Interviewer: This site mixes charged side chains, nonpolar patches and exposed backbone, so a binder must cover the greasy parts while giving polar groups a substitute for water. The target is a DUF3887 domain-containing protein from Flavobacteriaceae, possibly just one domain of it.

Target sequence: MKTTARANKWLCFVFFSIVTATPTFSQSDEIVLKQRANAMHEALKSSDENDWKVYIKANYSKKMIEKYDMSRHIEMFERLHKDFSDSQISSLEVKNDKVLMEIERNNDKHLVTFDISYDATDDYKFNGFSIEAGEL

Starting minibinder, 88 residues: MKRSAEEIRRVIRKAVERALKLPVEELDVRPTEKENVYDVFARASDGKSHHFDVLHFPGNDPNDQAFMVRPRDHSGRKYILVLVGFDD

Predicted structure:
Amino acid sequence: MKTTARANKWLCFVFFSIVTATPTFSQSDEIVLKQRANAMHEALKSSDENDWKVYIKANYSKKMIEKYDMSRHIEMFERLHKDFSDSQISSLEVKNDKVLMEIERNNDKHLVTFDISYDATDDYKFNGFSIEAGEL
Amino acid sequence: MKRSAEEIRRVIRKAVERALKLPVEELDVRPTEKENVYDVFARASDGKSHHFDVLHFPGNDPNDQAFMVRPRDHSGRKYILVLVGFDD
């Protein structure tokens, strides 16, 4: 019969969930991402188109490279160079699957944030970015 | 790859709405002498009017368009919005 129902409140033994194959984000991955961001800023400061090409080929994911022809990538860098050639990184964080690089322009102290996405399946290479100023 | 004027207008609207963080109720996109450079006039949902320089960097896929949206405000306030590698 059923009288044993009151013996104890049983804990649900939560069986181990199947561990996903996805590797955990590590400190070495953060170092790589910060290195790519620092290199992006160094490339933006250069006036040499070859420095931009080298950076793009080394640090943009395959997906990112394929989004635009190389001439378009170079055009983007040329415009960014004009805006950020005299600047410094004021902060650099890896948060919420993004790299957040804050840049201060030396001539007017204007702060902008590069919000950078990356592709963990392609050596943590950069897959896109947006740039927004703070308060206008 | 070339885009129709209507397609470009729709994508510029999205870029401007992201820059303003407000819906755009009226939009006037005027081509300039330079290819992929536009004079853009927008009225946002708050009733305020804005004038932007918009640079378009065409992507190889309809969803991979990049823009630089710069206000032409001469009041001493400025910002730069660059959208590269749109995600769908």
């Amino acid at each position: 019969m059923k009288t044993t129902a009151r013996a104890n409140k049983w804990l649900c033994f939560v069986f181990f969930s199947i561990v996903t194959a996805t590797p955990t984000f590590s400190q070495s991955d953060e170092i790589v991402l910060k290195q790519r961001a620092n290199a992006m800023h160094e490339a933006l400061k250069s006036s040499d188109e070859n420095d931009w090409k080298v950076y793009i080929k080394a640090n943009y994911s395959k997906k990112m490279i394929e989004k635009y022809d190389m001439s378009r990538h170079i055009e983007m860098f040329e415009r960014l160079h004009k805006d950020f050639s005299d600047s410094q990184i004021s902060s650099l964080e890896v948060k919420n699957d993004k790299v957040l690089m804050e840049i201060e322009r030396n001539n007017d102290k204007h702060l902008v944030t590069f919000d950078i996405s990356y592709d963990a399946t392609d050596d943590y290479k950069f897959n896109g970015f947006s740039i927004e100023a703070g308060e206008l | 790859m070339k885009r129709s004027a209507e397609e470009i207008r729709r994508v510029i609207r999205k870029a401007v709405e992201r820059a303003l963080k407000l819906p755009v109720e009226e939009l006037d996109v005027r081509p300039t002498e330079k290819e992929n450079v536009y004079d853009v006039f927008a009225r946002a949902s708050d009733g305020k009017s804005h004038h932007f320089d918009v640079l378009h960097f065409p992507g190889n896929d309809p969803n991979d368009q990049a823009f630089m949206v710069r206000p032409r405000d001469h009041s001493g306030r400025k910002y730069i919005l660059v959208l590269v590698g749109f995600d769908d």

What can we know about this pair?

Designer: Every structure and binding effect here is computed, with none measured. Each round is compared with the running best, initially the starting design.

Interviewer: Round 1 makes the replacement D64V in a binder loop. What happens?

Designer: It scores far below the start. Asp64 rests against target Lys67 and makes a backbone hydrogen bond to target Tyr68. With valine, the binder cannot be placed reliably. A branched, nonpolar residue may distort this loop or suit the neighbouring lysine poorly.

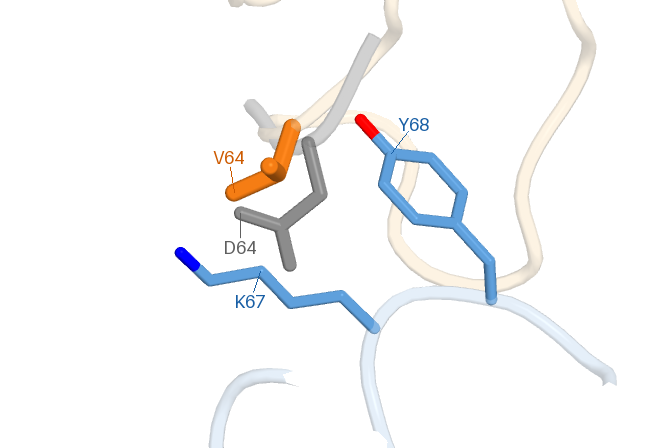
D64V beside target Lys67 and Tyr68, with the old side chain gray, the new one orange and target residues blue. The close-ups each come from a single predicted structure, whose polar contacts are dashed; the text follows the consensus of the predictions, so the two can differ.

Interviewer: Round 2 pairs L55Y, in the third strand, with F86K, near the C-terminus.

Designer: The pair scores far above the start and becomes the running best. Tyr55 lies against target Arg79, as leucine did. Phe86 had no lasting partner, whereas Lys86 forms a salt bridge with target Asp115, hydrogen-bonds to its backbone and rests on target Gly128 and Phe129. Lysine suits a spot needing both a hydrocarbon stem and a charged tip, though this round cannot divide the credit.

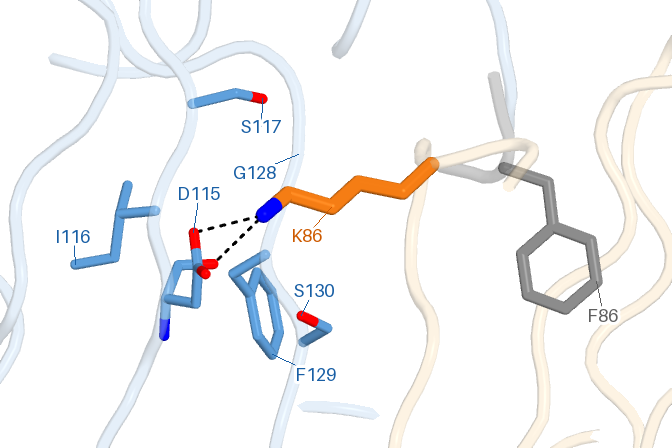
F86K with target Asp115, Gly128, Phe129 and their neighbours.

Interviewer: What about the loop replacement R77S in round 3?

Designer: It is predicted to be harmless, with no gain, so Arg77 stays. Arginine leans on target His110 and hydrogen-bonds to the backbone of target Glu135, while serine only grazes them. Those contacts seem dispensable.

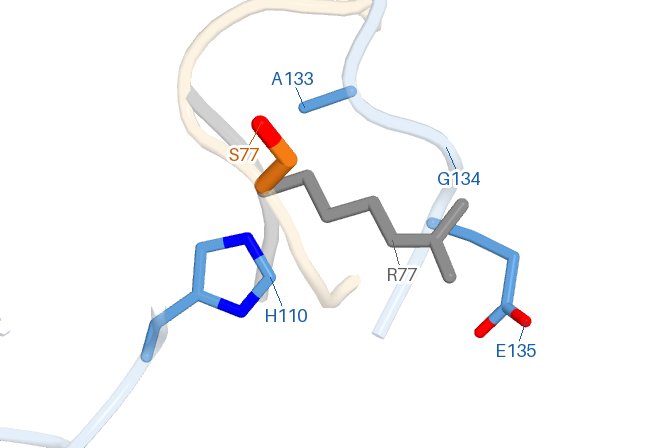
R77S near target His110, Ala133, Gly134 and Glu135.

Interviewer: Round 4 returns to the third strand with Y55S.

Designer: This scores level with the running best, which keeps Tyr55. Serine gives up the contact with target Arg79 at no evident cost, suggesting that Lys86 supplied most of the gain in round 2.

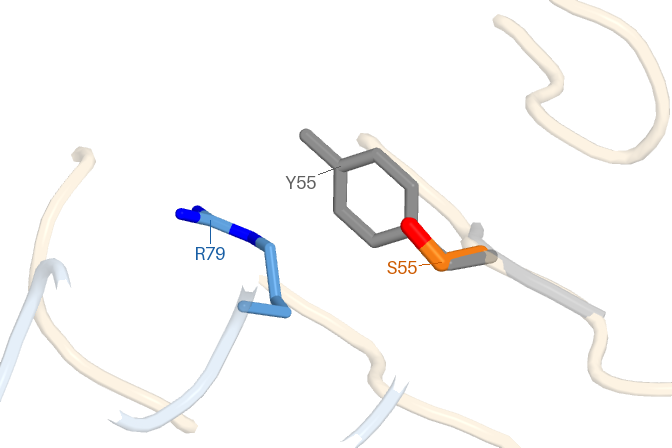
Y55S alongside target Arg79.

Interviewer: Round 5 combines two loop replacements, K21R and K86M.

Designer: Together they are predicted to be harmful. Arg21 makes a salt bridge with target Glu132, which Lys21 only brushes in the running best. Met86, however, holds none of lysine's contacts. Methionine has length but no charge to offer target Asp115, which is the likelier cause, although the two changes are not separated.

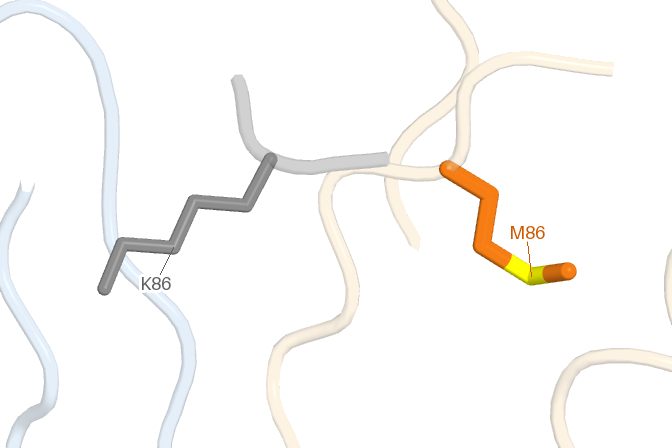
K86M, with the old binder laid onto the new pose and no target residue close enough to draw.

Interviewer: How does V84D, in the fifth strand, fare in round 6?

Designer: It scores below the running best. Val84 nestles against target Tyr68, Met76 and Phe129, and pairs its backbone with Phe129. Aspartate loses all of that and merely skims target Lys67. Burying a carboxylate in this nonpolar patch probably costs too much.

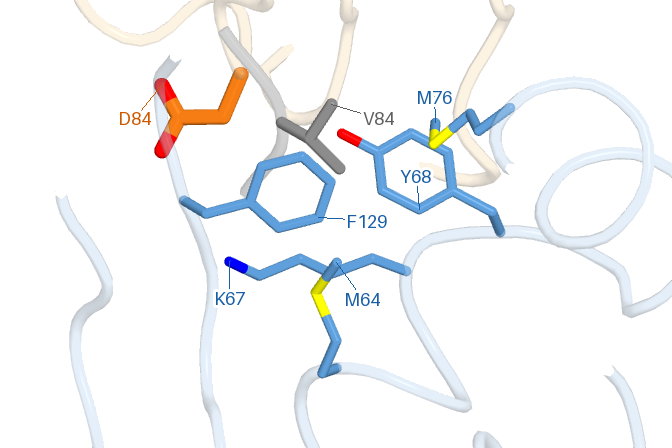
V84D among target Met64, Lys67, Tyr68, Met76 and Phe129.

Interviewer: Round 7 brings K78G, in a loop.

Designer: That is predicted to be helpful, and it joins Tyr55 and Lys86 in the running best. Lys78 lay against target Asp83 and Arg105, putting two positive charges close together. Glycine hardly reaches either. I infer relief of that repulsion, perhaps helped by a more flexible backbone.

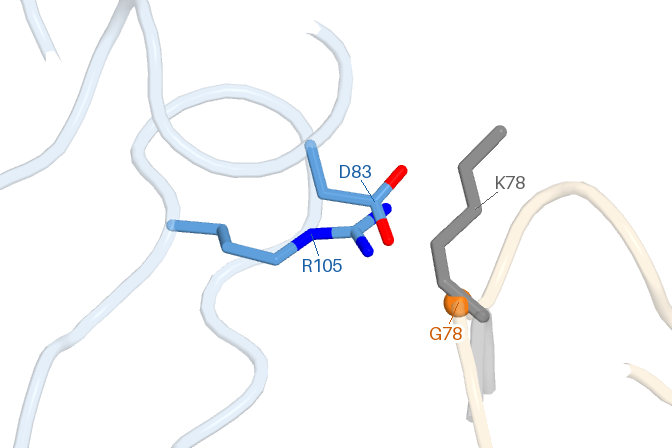
K78G near target Asp83 and Arg105.

Interviewer: Round 8 changes the adjacent binder residue, with Y79L.

Designer: The result scores below the new running best. Tyr79 rests on target Asp83, and leucine touches that residue plus target Phe84 and Ile131. Yet the backbone hydrogen bond from binder Gly76 to target Arg105 disappears. Tyrosine may hold this loop in a better shape, something extra nonpolar contact cannot replace.

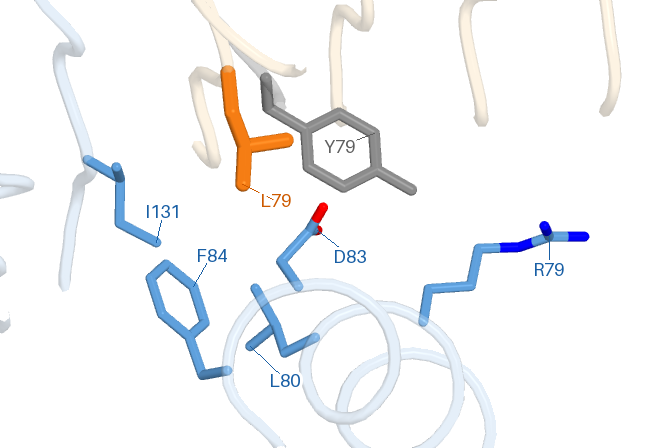
Y79L with target Arg79, Leu80, Asp83, Phe84 and Ile131.

Interviewer: And R18A, in the binder's first helix, for round 9?

Designer: It is predicted to be harmful. Arg18 lies along target Glu132 and forms a salt bridge with it. Alanine is short and uncharged, and loses touch with the target. Contacts gained elsewhere apparently do not make up for the missing charge pair.

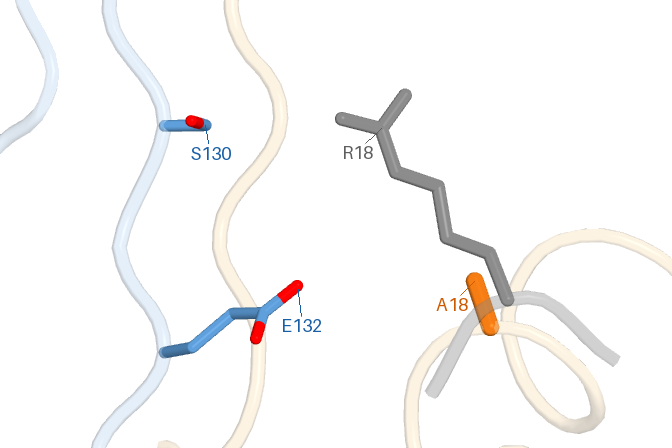
R18A near target Ser130 and Glu132.

Interviewer: Round 10 has D61N in a loop and L83F in the fifth strand.

Designer: This combination scores below the running best. Neither residue at binder position 61 engages the target, and Phe83 only grazes target Phe129 and Ser130, as leucine did. Binder Arg77 loses its backbone hydrogen bond to target Arg105, but the local contacts do not explain the decline.

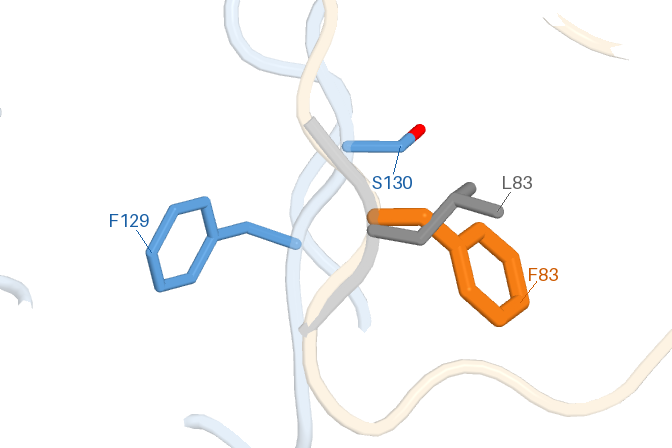
L83F beside target Phe129 and Ser130.

Interviewer: Round 11 puts G76I and Y79L in the same loop.

Designer: The prediction is that they are harmful together. Ile76 trades glycine's backbone hydrogen bond to target Arg105 for packing against target Arg105, His110 and Val112. Leu79 shifts from tyrosine's partner, target Asp83, to target Leu136, and binder Arg77 also loses its bond to Arg105. The loop seems to be rearranged, but Y79L scores lower alone, so isoleucine's share is unknown.

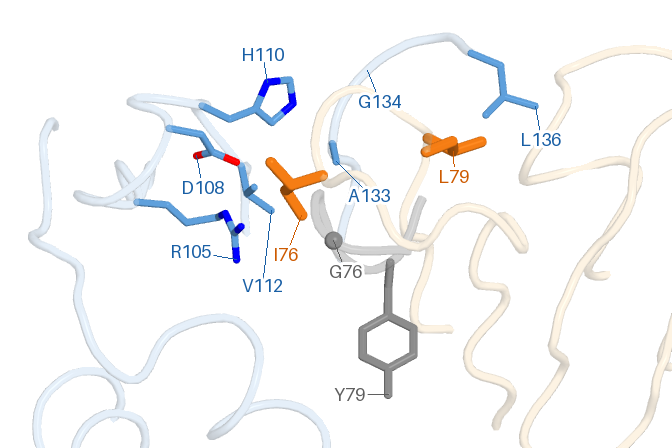
G76I and Y79L near target Arg105, His110, Val112 and Leu136, with the old binder laid onto the new pose.

Interviewer: What do L81F and L83F, both in the fifth strand, do in round 12?

Designer: They score below the running best. Phe81 keeps leucine's contact with target Glu132 and adds target Leu136, while Phe83 remains on the fringe. Binder Val82 comes away from target Phe129, and binder Met68 from target Met76. Two bulky rings may unsettle the packing around them.

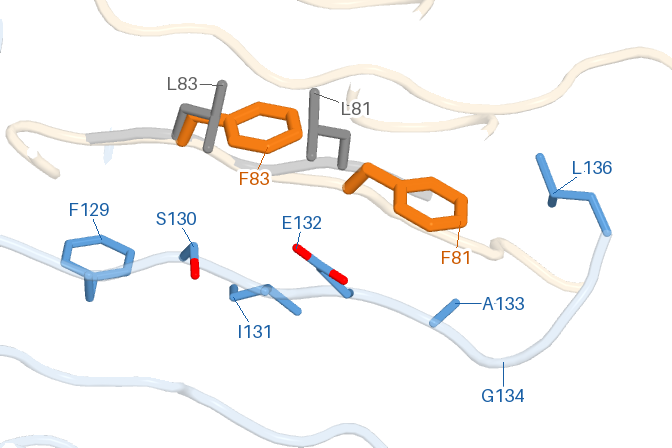
L81F and L83F along target Phe129 to Gly134, plus Leu136.

Interviewer: Round 13 takes L83F by itself.

Designer: Alone, it is predicted to be harmful. The ring now rests on target Ser130, which leucine hardly met, but binder Arg77 again loses its backbone bond to target Arg105. Phenylalanine may slightly shift how the strand sits. It could account for rounds 10 and 12, leaving D61N and L81F unjudged.

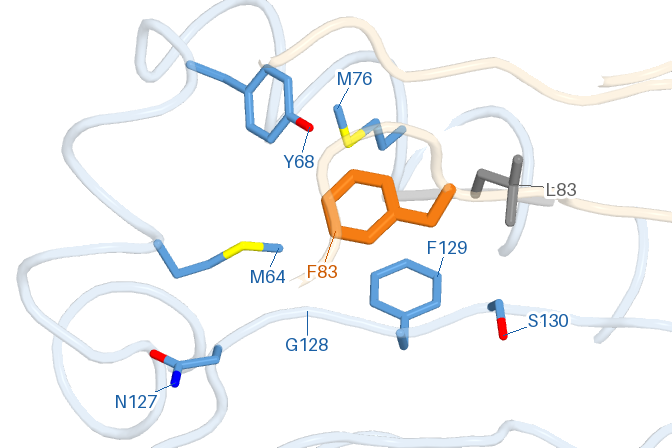
L83F with target Phe129, Ser130 and nearby residues, including Tyr68 and Met76.

Interviewer: Round 14 joins R18V in the first helix with F57Y in the third strand.

Designer: That design scores far below the running best. Val18, like alanine, abandons the salt bridge with target Glu132. Tyr57 retains phenylalanine's contacts with target Glu75 and Met76 and adds target Arg72, while binder Arg70 ends up near the like charge of target Arg79. Losing Arg18 probably contributes, but the larger drop could come from either replacement.

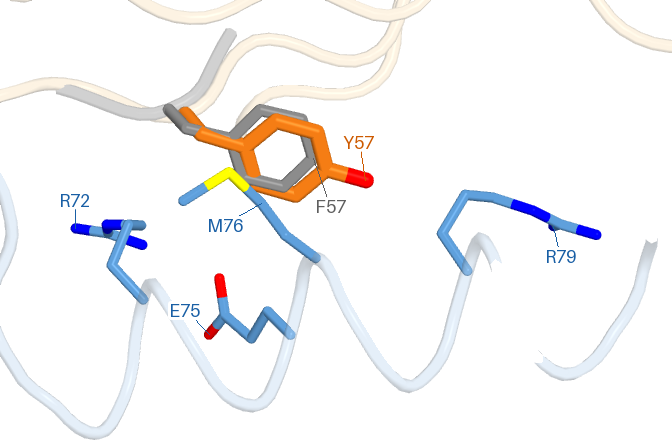
F57Y against target Arg72, Glu75, Met76 and Arg79.

Interviewer: In round 15, it is L20Q in the first helix and N60S in a loop.

Designer: The pair is predicted to be very harmful. Gln20 reaches target Leu136, where leucine had no regular contact. Asn60 hydrogen-bonds to target Asp69 and to the backbones of target Glu66 and Lys67, and also rests on Lys67. The shorter serine keeps only the backbone pairing with Lys67, and binder Asp64 loses its bond to target Tyr68. I suspect that broken network, though a polar residue at position 20 could also disturb the binder's fold.

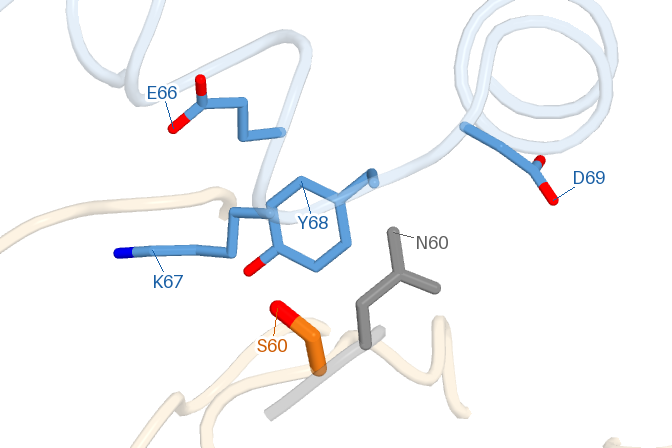
N60S beside target Glu66, Lys67, Tyr68 and Asp69.

Interviewer: Round 16 makes the loop replacement Q65V.

Designer: Valine scores below glutamine here. Both only brush target Tyr68, but neighbouring binder Asp64 loses its backbone hydrogen bond to that tyrosine. The effect is probably indirect, with a branched side chain altering the loop's shape.

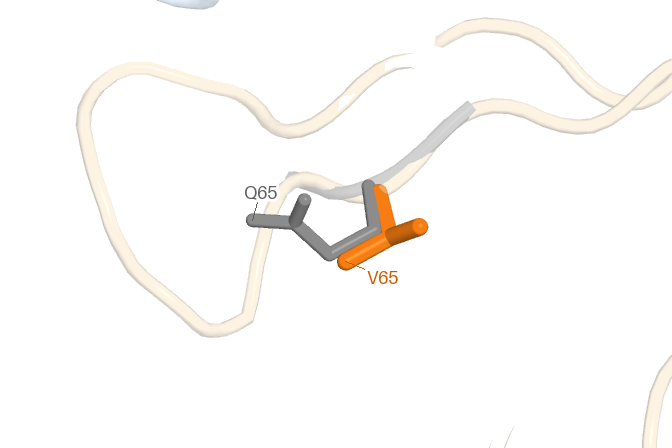
Q65V, with no target residue near enough to draw.

Interviewer: What about A5P, early in the first helix, in round 17?

Designer: It is predicted to be harmless but no better, so Ala5 stays. Neither residue engages the target, and helices often accept proline in their first turn. The salt bridge from binder Lys21 to target Glu132 drops out without an apparent penalty.

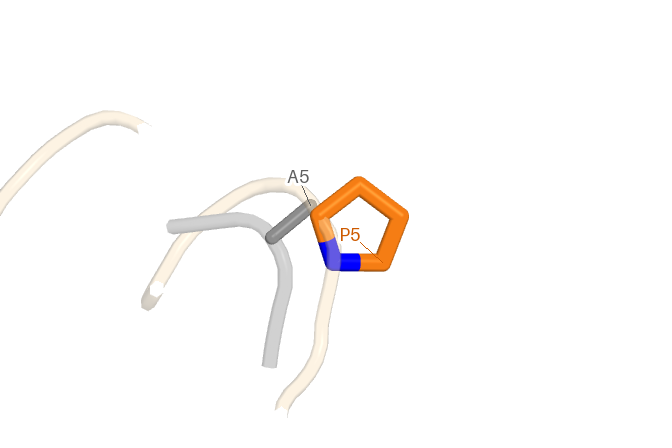
A5P, with no target residue within drawing range.

Interviewer: Round 18 introduces R77P in a loop.

Designer: It scores below the running best. Proline preserves arginine's backbone hydrogen bond to target Arg105 and adds contact with target His110, but binder Gly76 loses its own bond to Arg105. Serine was tolerated here, albeit before K78G, so proline's rigidity is a likelier cause than the missing charge.

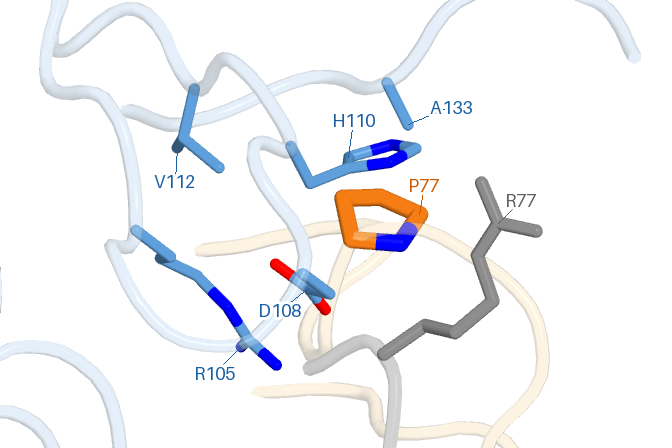
R77P near target Arg105, Asp108, His110, Val112 and Ala133.

Interviewer: Round 19 combines Y79L and L83F.

Designer: These are predicted to be harmful together, as each is alone. Leu79 gives up tyrosine's contact with target Asp83 and just skims target Ala133, while Phe83 stays marginal to target Phe129 and Ser130. Binder Met68 and Val82 lose contact with target Met76 and Phe129, respectively. Neither replacement appears to rescue the other.

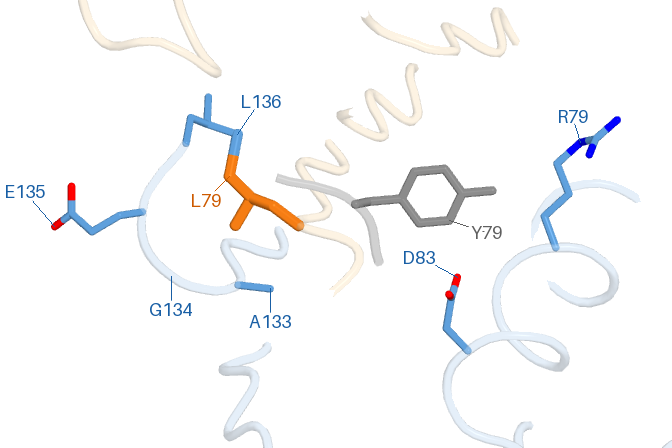
Y79L with target Arg79, Asp83 and Ala133 to Leu136.

Interviewer: Which design is best overall?

Designer: The one from round 7, carrying L55Y, K78G and F86K. It scores far above the start, and its interface is predicted with confidence.

Final sequence: MKRSAEEIRRVIRKAVERALKLPVEELDVRPTEKENVYDVFARASDGKSHHFDVYHFPGNDPNDQAFMVRPRDHSGRGYILVLVGKDD

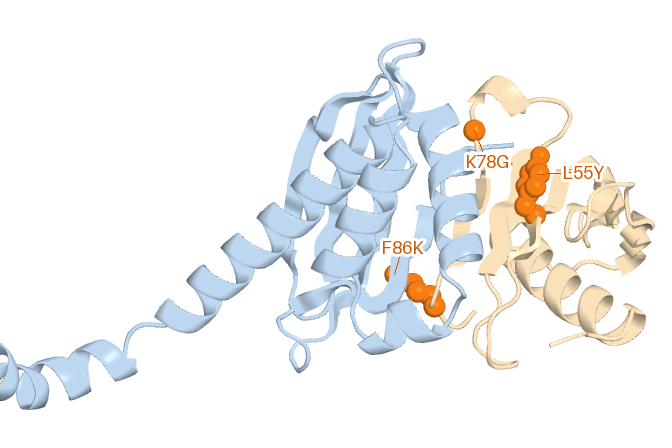
The final complex, with the target pale blue, the binder pale orange and side chains differing from the start shown as orange spheres.

Interviewer: So what does this target want from a binder?

Designer: The predictions favor a strand whose backbone pairs with the target's, through binder Ile80, Val82 and Val84 to target Ala133, Ile131 and Phe129. Binder position 84 needs a nonpolar side chain like valine. Binder Phe57 and Met68 cover target Met76, though neither is tested alone.

Around that centre, they favor long, positive side chains facing acids: binder Arg18 at target Glu132, and binder Lys86 at target Asp115. Binder Arg70 also pairs with target Asp83. The polar binder residues Asn60, Asp64 and Gln65 appear worth keeping in the loop beside target Glu66 to Asp69. Near target Arg105, they favor glycine at binder position 78, tyrosine at 79 and a loop free to make its backbone hydrogen bonds. Binder positions 5 and 55 look tolerant.

They argue against an acid at binder position 84, lysine at 78, valine at 64 or 65, proline at 77, leucine at 79 and phenylalanine at 83. Added nonpolar contact tends not to help when it displaces existing hydrogen bonds or packing.